Binder variants against a helix-turn-helix type 11 domain-containing protein

The target is a helix-turn-helix type 11 domain-containing protein from Bacillaceae.

Target sequence: MNINERALVHLSGIYSKLLGYLLVHRDADGNVAYDISELSDELGLSKRTAILRMQQLEQFGAIQTEKQGVCRIITTRIEKTPISLCYQALHALKRKPGLAEDPLKLADEMNVDEKDAEMILHVLSK

Starting minibinder sequence: VKFKFVKASEYDKNDPRDVLYIAEVLLQNIQKIINQLEKLIEELGEEDEEDKEDTKLEVKFLKASYEKYQKVAEELRAEIQ

A model of the two together, with the target as the first chain:
């Protein structure tokens, strides 16, 4: 596994772990009460990493902090924005580098419209 | 503080000004992430060595991506002028 592939696996994996934890612990109202020490221990993250990555999820628009130790999951549809599409495209290209030359197959791999995959490949290839 | 986002329905992939704007948004978000991760690396200790090394790899990848998209933005600016 080359350096770029390891970095993409790390980037994708840490946010998936966090969102998975939040989904399991979500109450009926959509709120998640969490203890950052318990979250970090369960996920095998340092506490400082967990704090930062939770902040990044909010910066991405995936969660919203209601108060300290309580958040809401806002959307799992971050793929609707160009920045989230870029992260998803980089992940797909790590698995199948040949998709960079085939926007239709990239769109199918990402489960998005071909026009979005074309735009992302246009930005990434320039 | 949130990252800037552009919805797919709000841009025209054939308009170089829209593509440039998306590239600029991507650059700003990547730079913010790099800055946050470099600070995290400074704060992580020896007991967090695996996490620290993985974060350094992420920063290296993000810096390489930043340079690529910066070149894309420079080329688009030249095309628009």
């Amino acid at each position: 596994m080359n350096i770029n592939e390891r970095a993409l696996v790390h980037l994708s994996g840490i946010y998936s772990k966090l969102l998975g934890y939040l989904l399991v612990h979500r109450d009926a109202d959509g709120n998640v009460a969490y203890d950052i020490s318990e979250l970090s221990d369960e996920l095998g993250l340092s506490k400082r990493t967990a704090i930062l990555r939770m902040q990044q999820l909010e910066q991405f628009g995936a969660i919203q902090t209601e108060k300290q130790g309580v958040c809401r999951i806002i959307t799992t549809r971050i793929e609707k924005t160009p920045i989230s599409l870029c992260y998803q495209a980089l992940h797909a290209l790590k698995r199948k580098p040949g998709l960079a030359e085939d926007p239709l197959k990239l769109a199918d791999e990402m489960n998005v419209d071909e026009k979005d995959a074309e735009m992302i490949l246009h930005v990434l290839s320039k | 503080v949130k990252f800037k986002f552009v919805k797919a329905s709000e841009y025209d992939k054939n308009d170089p000004r829209d593509v440039l704007y998306i590239a600029e948004v991507l650059l700003q978000n990547i730079q913010k992430i790099i800055n946050q991760l470099e600070k995290l690396i400074e704060e992580l200790g020896e007991e967090d060595e695996e996490d620290k090394e993985d974060t350094k790899l992420e920063v290296k990848f993000l810096k390489a991506s930043y340079e690529k998209y910066q070149k894309v933005a420079e080329e688009l600016r030249a095309e628009i002028q």

Every structure and effect described here comes from a computer model of the interface, not from measurement.

The first variant puts leucine in place of Asp54, in the binder's second helix. The model cannot place the starting design on the target with confidence, so the aspartate has no known partners. Predicted affinity probably falls. The variant has no dependable placement either, leaving the result unexplained, and the starting design remains the current lead.

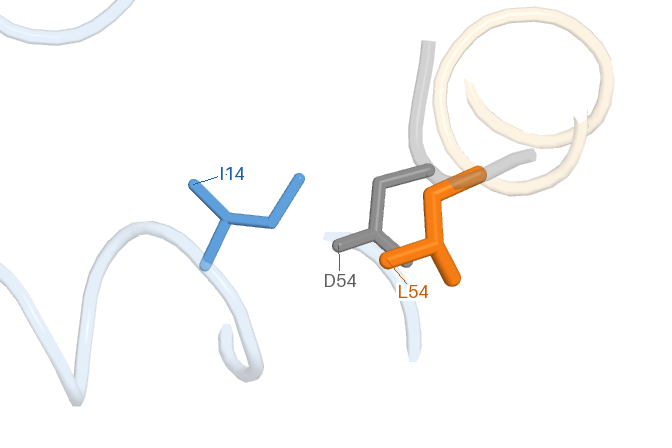
Leucine (orange) in place of Asp54 (gray), with the target's Ile14 in blue. Throughout, dashed lines are the polar contacts of just the one model drawn; the text follows the consensus of the predictions, so the two can differ.

Glycine in place of Asp51 alters the same helix, again at a residue with no assignable contacts. This variant is less likely to bind, by the model, and is dropped. Its position on the target stays uncertain, though glycine's flexibility may weaken the helix.

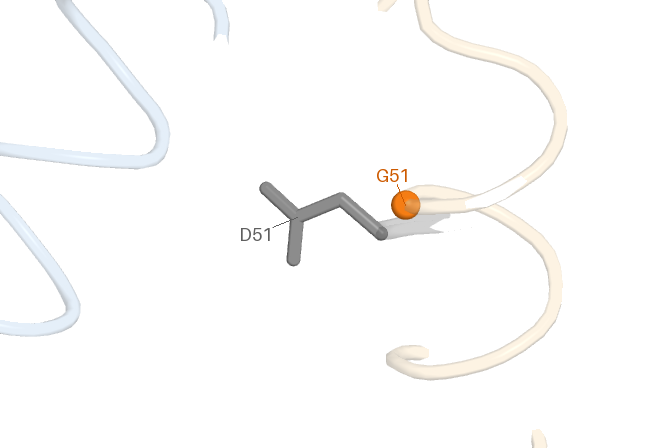
Glycine in place of Asp51, with no target residue near enough to draw.

The loop between the binder's helices takes tyrosine in place of Leu44, whose partners are also unknown. Predicted affinity falls, so leucine stays. No reliable complex emerges to show why the larger, aromatic side chain fares worse.

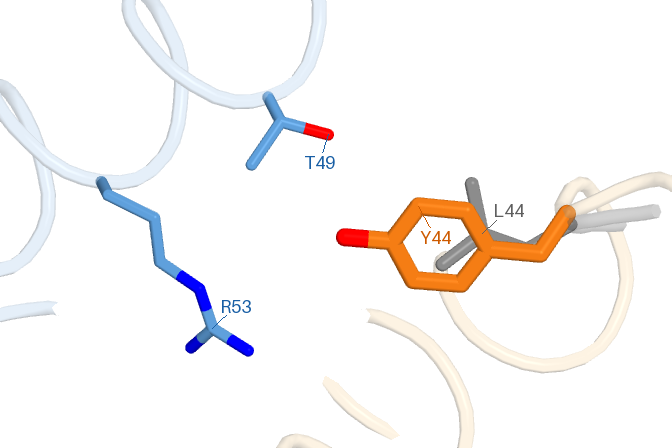
Tyrosine in place of Leu44, with the target's Thr49 and Arg53.

Glutamate in place of Leu40 brings a charge to the binder's first helix, where the leucine's contacts are unresolved. The model rates binding as less likely, and the replacement is discarded. The docking is still uncertain, so the loss of a useful nonpolar surface is only a possible reason.

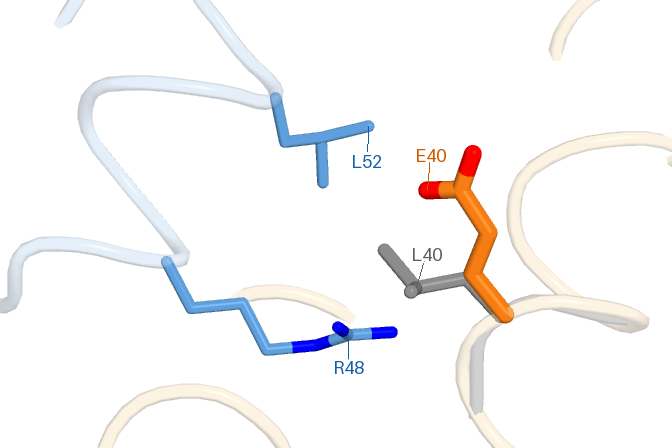
Glutamate in place of Leu40, with the target's Arg48 and Leu52.

In the binder's long opening loop, asparagine goes in place of Lys13, which has no established partner. Binding is probably less likely, by the model. There are no trustworthy contacts to account for this, and the starting design is still the current lead.

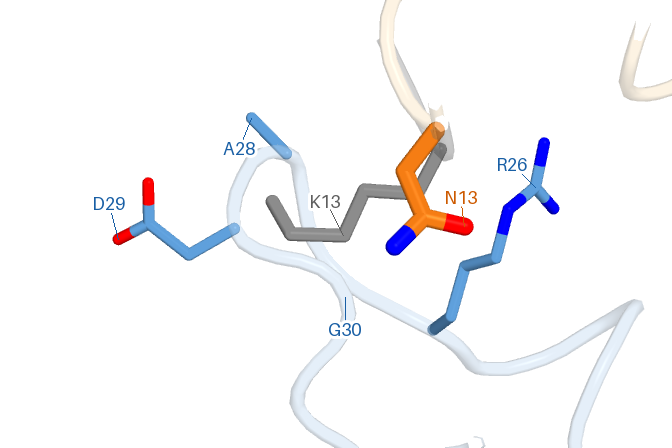
Asparagine in place of Lys13, with the target's Arg26, Ala28, Asp29 and Gly30.

Glutamine in place of Phe5 exchanges an aromatic ring of unknown contacts for a polar amide in the same loop. Predicted affinity rises sharply, and this variant becomes the current lead. The binder now takes a defined position, although Gln5 itself makes no consistent contact with the target. The benefit may be indirect: phenylalanine could have favored a competing arrangement of the loop.

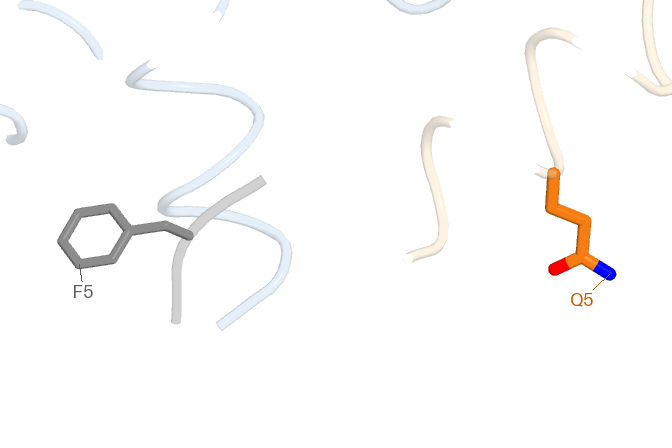
Glutamine in place of Phe5, with no target residue near enough to draw.

With Gln5 carried forward, the next variant has valine in place of Ala23, a first-helix residue with no regular target partner. By the model, it is far less likely to bind, and alanine is kept. The binder loses its defined position, perhaps because branched valine suits a helix less well or crowds the binder's own fold.

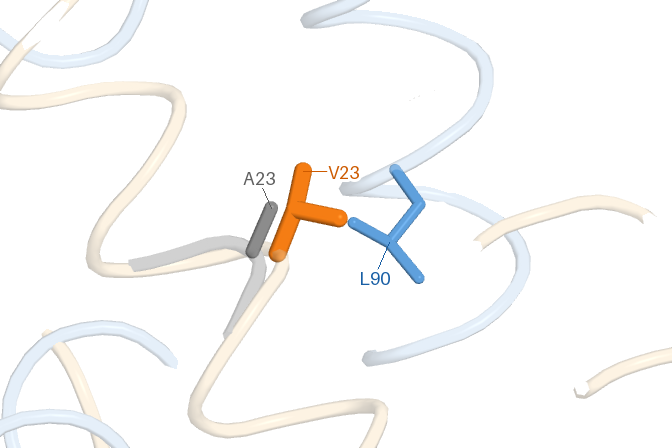
Valine in place of Ala23, with the target's Leu90.

Further along that helix comes methionine in place of Gln36, which lies against the target's Leu52 and hydrogen bonds to its Gln56 and Gln59. Predicted affinity falls steeply, leaving the current lead unchanged. The variant cannot be docked reliably. Methionine has similar reach but no amide, so the missing hydrogen bonds are a likely cause.

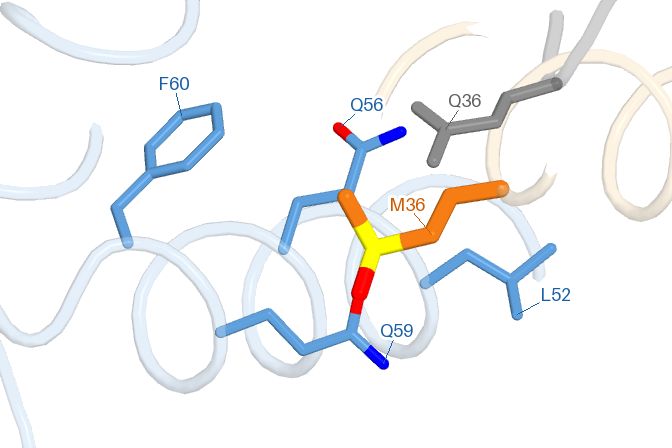
Methionine in place of Gln36, with the target's Leu52, Gln56, Gln59 and Phe60.

At the binder's amino terminus, asparagine goes in place of Val1, which makes no lasting contact with the target. The model finds this variant much more likely to bind, and it becomes the current lead, carrying both Asn1 and Gln5. Asn1 only grazes the target's Gln59, but contacts appear elsewhere: binder Lys2 rests on Gln59, binder Asp54 forms a salt bridge with target Arg6, and binder Leu57 meets target Ile3. A polar terminal residue may help the whole binder settle, though its own slight contact does not explain the gain.

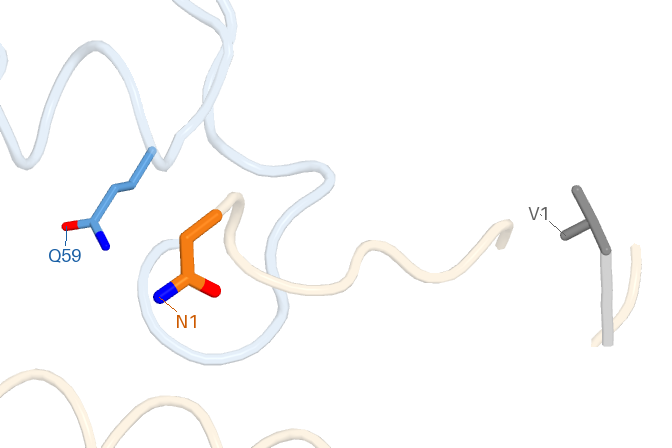
Asparagine in place of Val1, with the target's Gln59.

Tryptophan in place of Leu62 enlarges a second-helix side chain that sits against the target's Tyr87. A large fall in predicted affinity follows, and leucine is retained. Trp62 meets target Ile83 instead, and the binder shifts, losing the contacts of its Lys2, Phe3 and Gln5 with the target's Gln59, Thr81 and Lys80, respectively. The bulky ring seems to fit only at the expense of the opening loop.

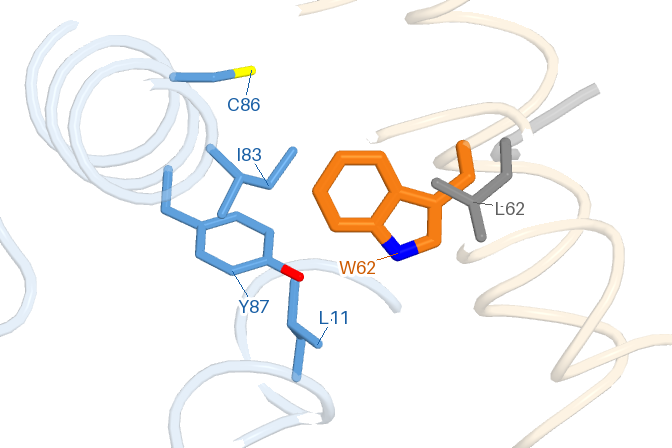
Tryptophan in place of Leu62, with the target's Leu11, Ile83, Cys86 and Tyr87.

The first helix next receives phenylalanine in place of Leu37, which just brushes the target's Leu52, Arg53 and Gln56. Binding becomes far less likely, by the model, and the variant is set aside. No dependable complex forms. Light as the leucine's contacts are, its surroundings may leave too little room for a rigid ring.

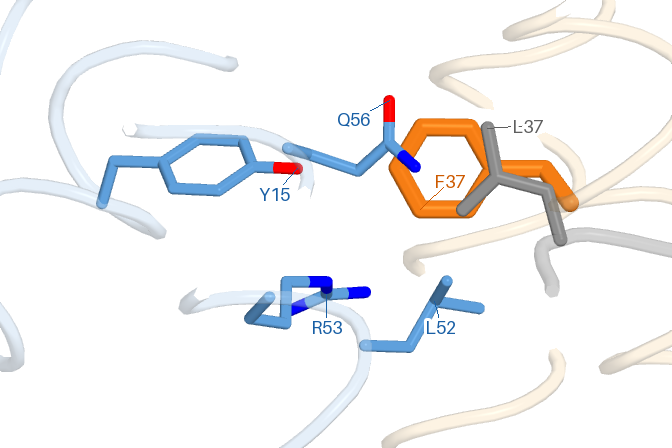
Phenylalanine in place of Leu37, with the target's Tyr15, Leu52, Arg53 and Gln56.

Another variant has leucine in place of Phe3. This binder loop residue nestles against the target's Gln59, Phe60 and Thr81, and shares a main-chain hydrogen bond with Gln59. Predicted affinity falls a long way, so phenylalanine stays. The binder's placement becomes uncertain. Leucine could make the same backbone bond, which suggests that the ring's broad, flat surface is what matters.

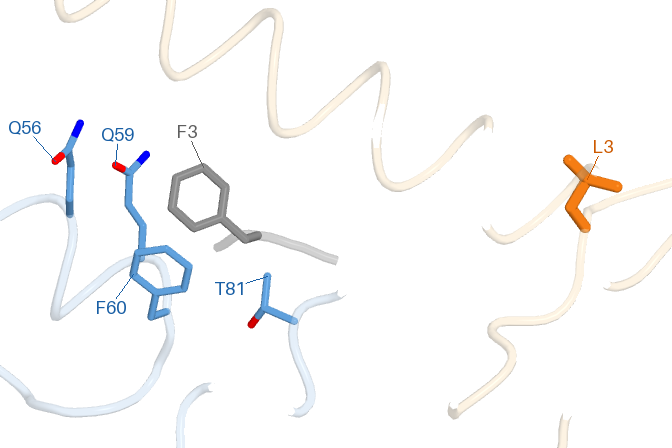
Leucine in place of Phe3, with the target's Gln56, Gln59, Phe60 and Thr81.

Alanine in place of Val6 trims a nearby binder residue that touches the target's Pro82 and Met119 and pairs its backbone with that of target Lys80. The variant is much less likely to bind, by the model, and is not kept. It has no settled position on the target. A lone methyl group probably covers too little of this nonpolar patch to hold the backbones together.

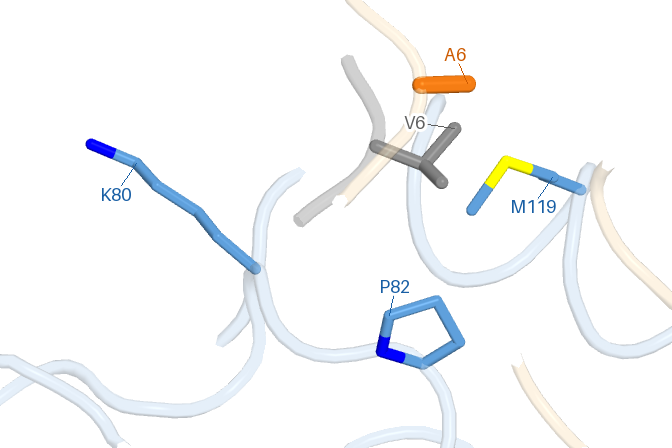
Alanine in place of Val6, with the target's Lys80, Pro82 and Met119.

Methionine in place of Leu40 revisits a first-helix residue that, in the current lead, lies across the target's Arg48, Thr49 and Leu52. Predicted affinity falls heavily, and leucine remains. The model no longer places the binder reliably. Since glutamate also fared worse here in the starting design, the site may need leucine's compact, branched shape as well as its nonpolar character.

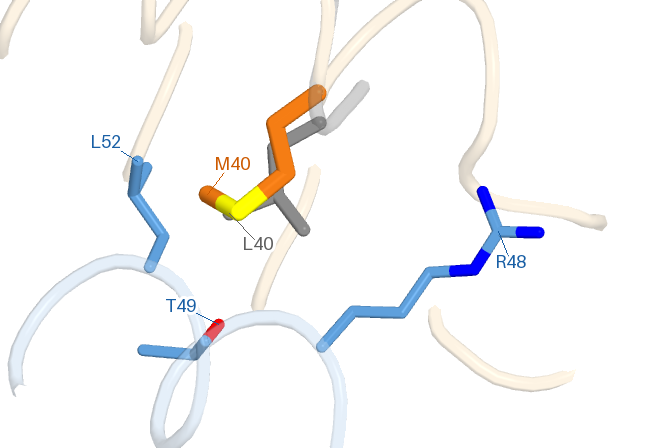
Methionine in place of Leu40, with the target's Arg48, Thr49 and Leu52.

Between the helices, asparagine in place of Asp48 removes the charge from a binder residue resting on the target's Ser46. The model judges binding far less likely, and the current lead stands. Asn48 still touches Ser46 and binder Gln5 gains a contact with target Thr81, but binder Phe3 parts from Thr81 and binder Ile22 from target Val123. The local contact does not explain the loss, although the negative charge may help position the binder.

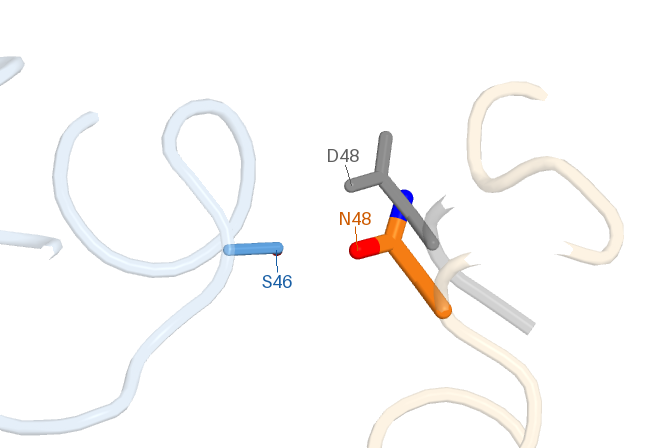
Asparagine in place of Asp48, with the target's Ser46.

Aspartate in place of Phe61 changes a second-helix residue that presses against the target's Leu8, Leu11 and Tyr87. Predicted affinity falls sharply, and the replacement is rejected. The modelled complex becomes unreliable, probably because a short carboxylate cannot cover this hydrophobic surface and is costly to remove from water.

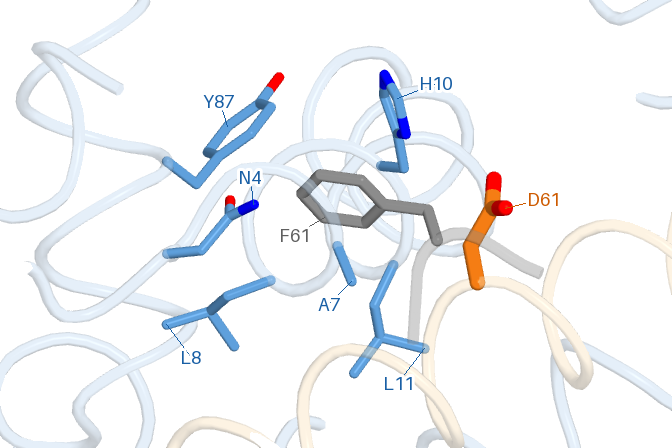
Aspartate in place of Phe61, with target residues including Leu8, Leu11 and Tyr87.

The best design overall has asparagine in place of Val1 and glutamine in place of Phe5. Its interface is confidently predicted, and by the model it is far more likely to bind than the start.

Final sequence: NKFKQVKASEYDKNDPRDVLYIAEVLLQNIQKIINQLEKLIEELGEEDEEDKEDTKLEVKFLKASYEKYQKVAEELRAEIQ

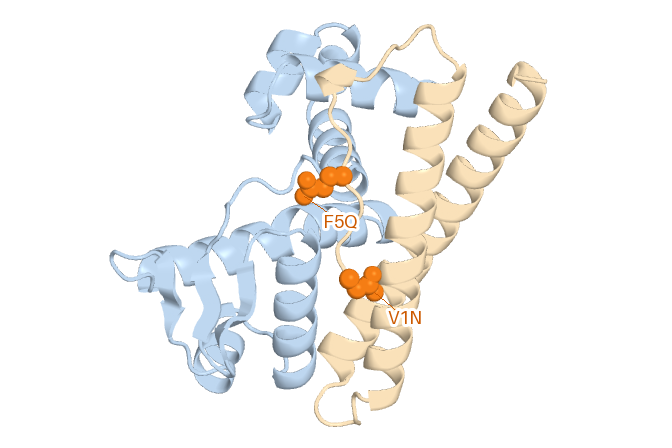
The whole final complex, with the target in pale blue, the binder in pale orange and its changed side chains, Asn1 and Gln5, as orange spheres.

The predictions favor a binder that engages this target with its opening loop and both helices. The loop pairs its backbone with the target's Gln59 and Lys80. It does best with an aromatic ring at position 3 against target Phe60 and Thr81, valine at 6 against target Pro82 and Met119, and polar amides at 1 and 5.

In the first helix, the model prefers a hydrogen-bonding amide at 36 for the target's Gln56 and Gln59, and leucine at 40 beside target Leu52. In the second, it prefers phenylalanine at 61 and leucine at 62 around target Tyr87, with aspartate at 48 in the connecting loop. The final complex also has binder Leu26, Ile30 and Ile33 on target Ile83, and a salt bridge from binder Glu58 to target Arg53, though no variant tests these. Binder Asp51 hydrogen bonds to target Ser46 and Thr49, and binder Asp54 pairs with target Arg6. Both look worth keeping, but they were replaced only in the uncertain starting design.

The predictions argue against added bulk at binder positions 23, 37 and 62, smaller side chains at 3 and 6, acidic residues at 40 and 61, and loss of the charge at 48. Even mild-looking replacements, such as methionine at 36 or 40, carry a large cost in predicted affinity.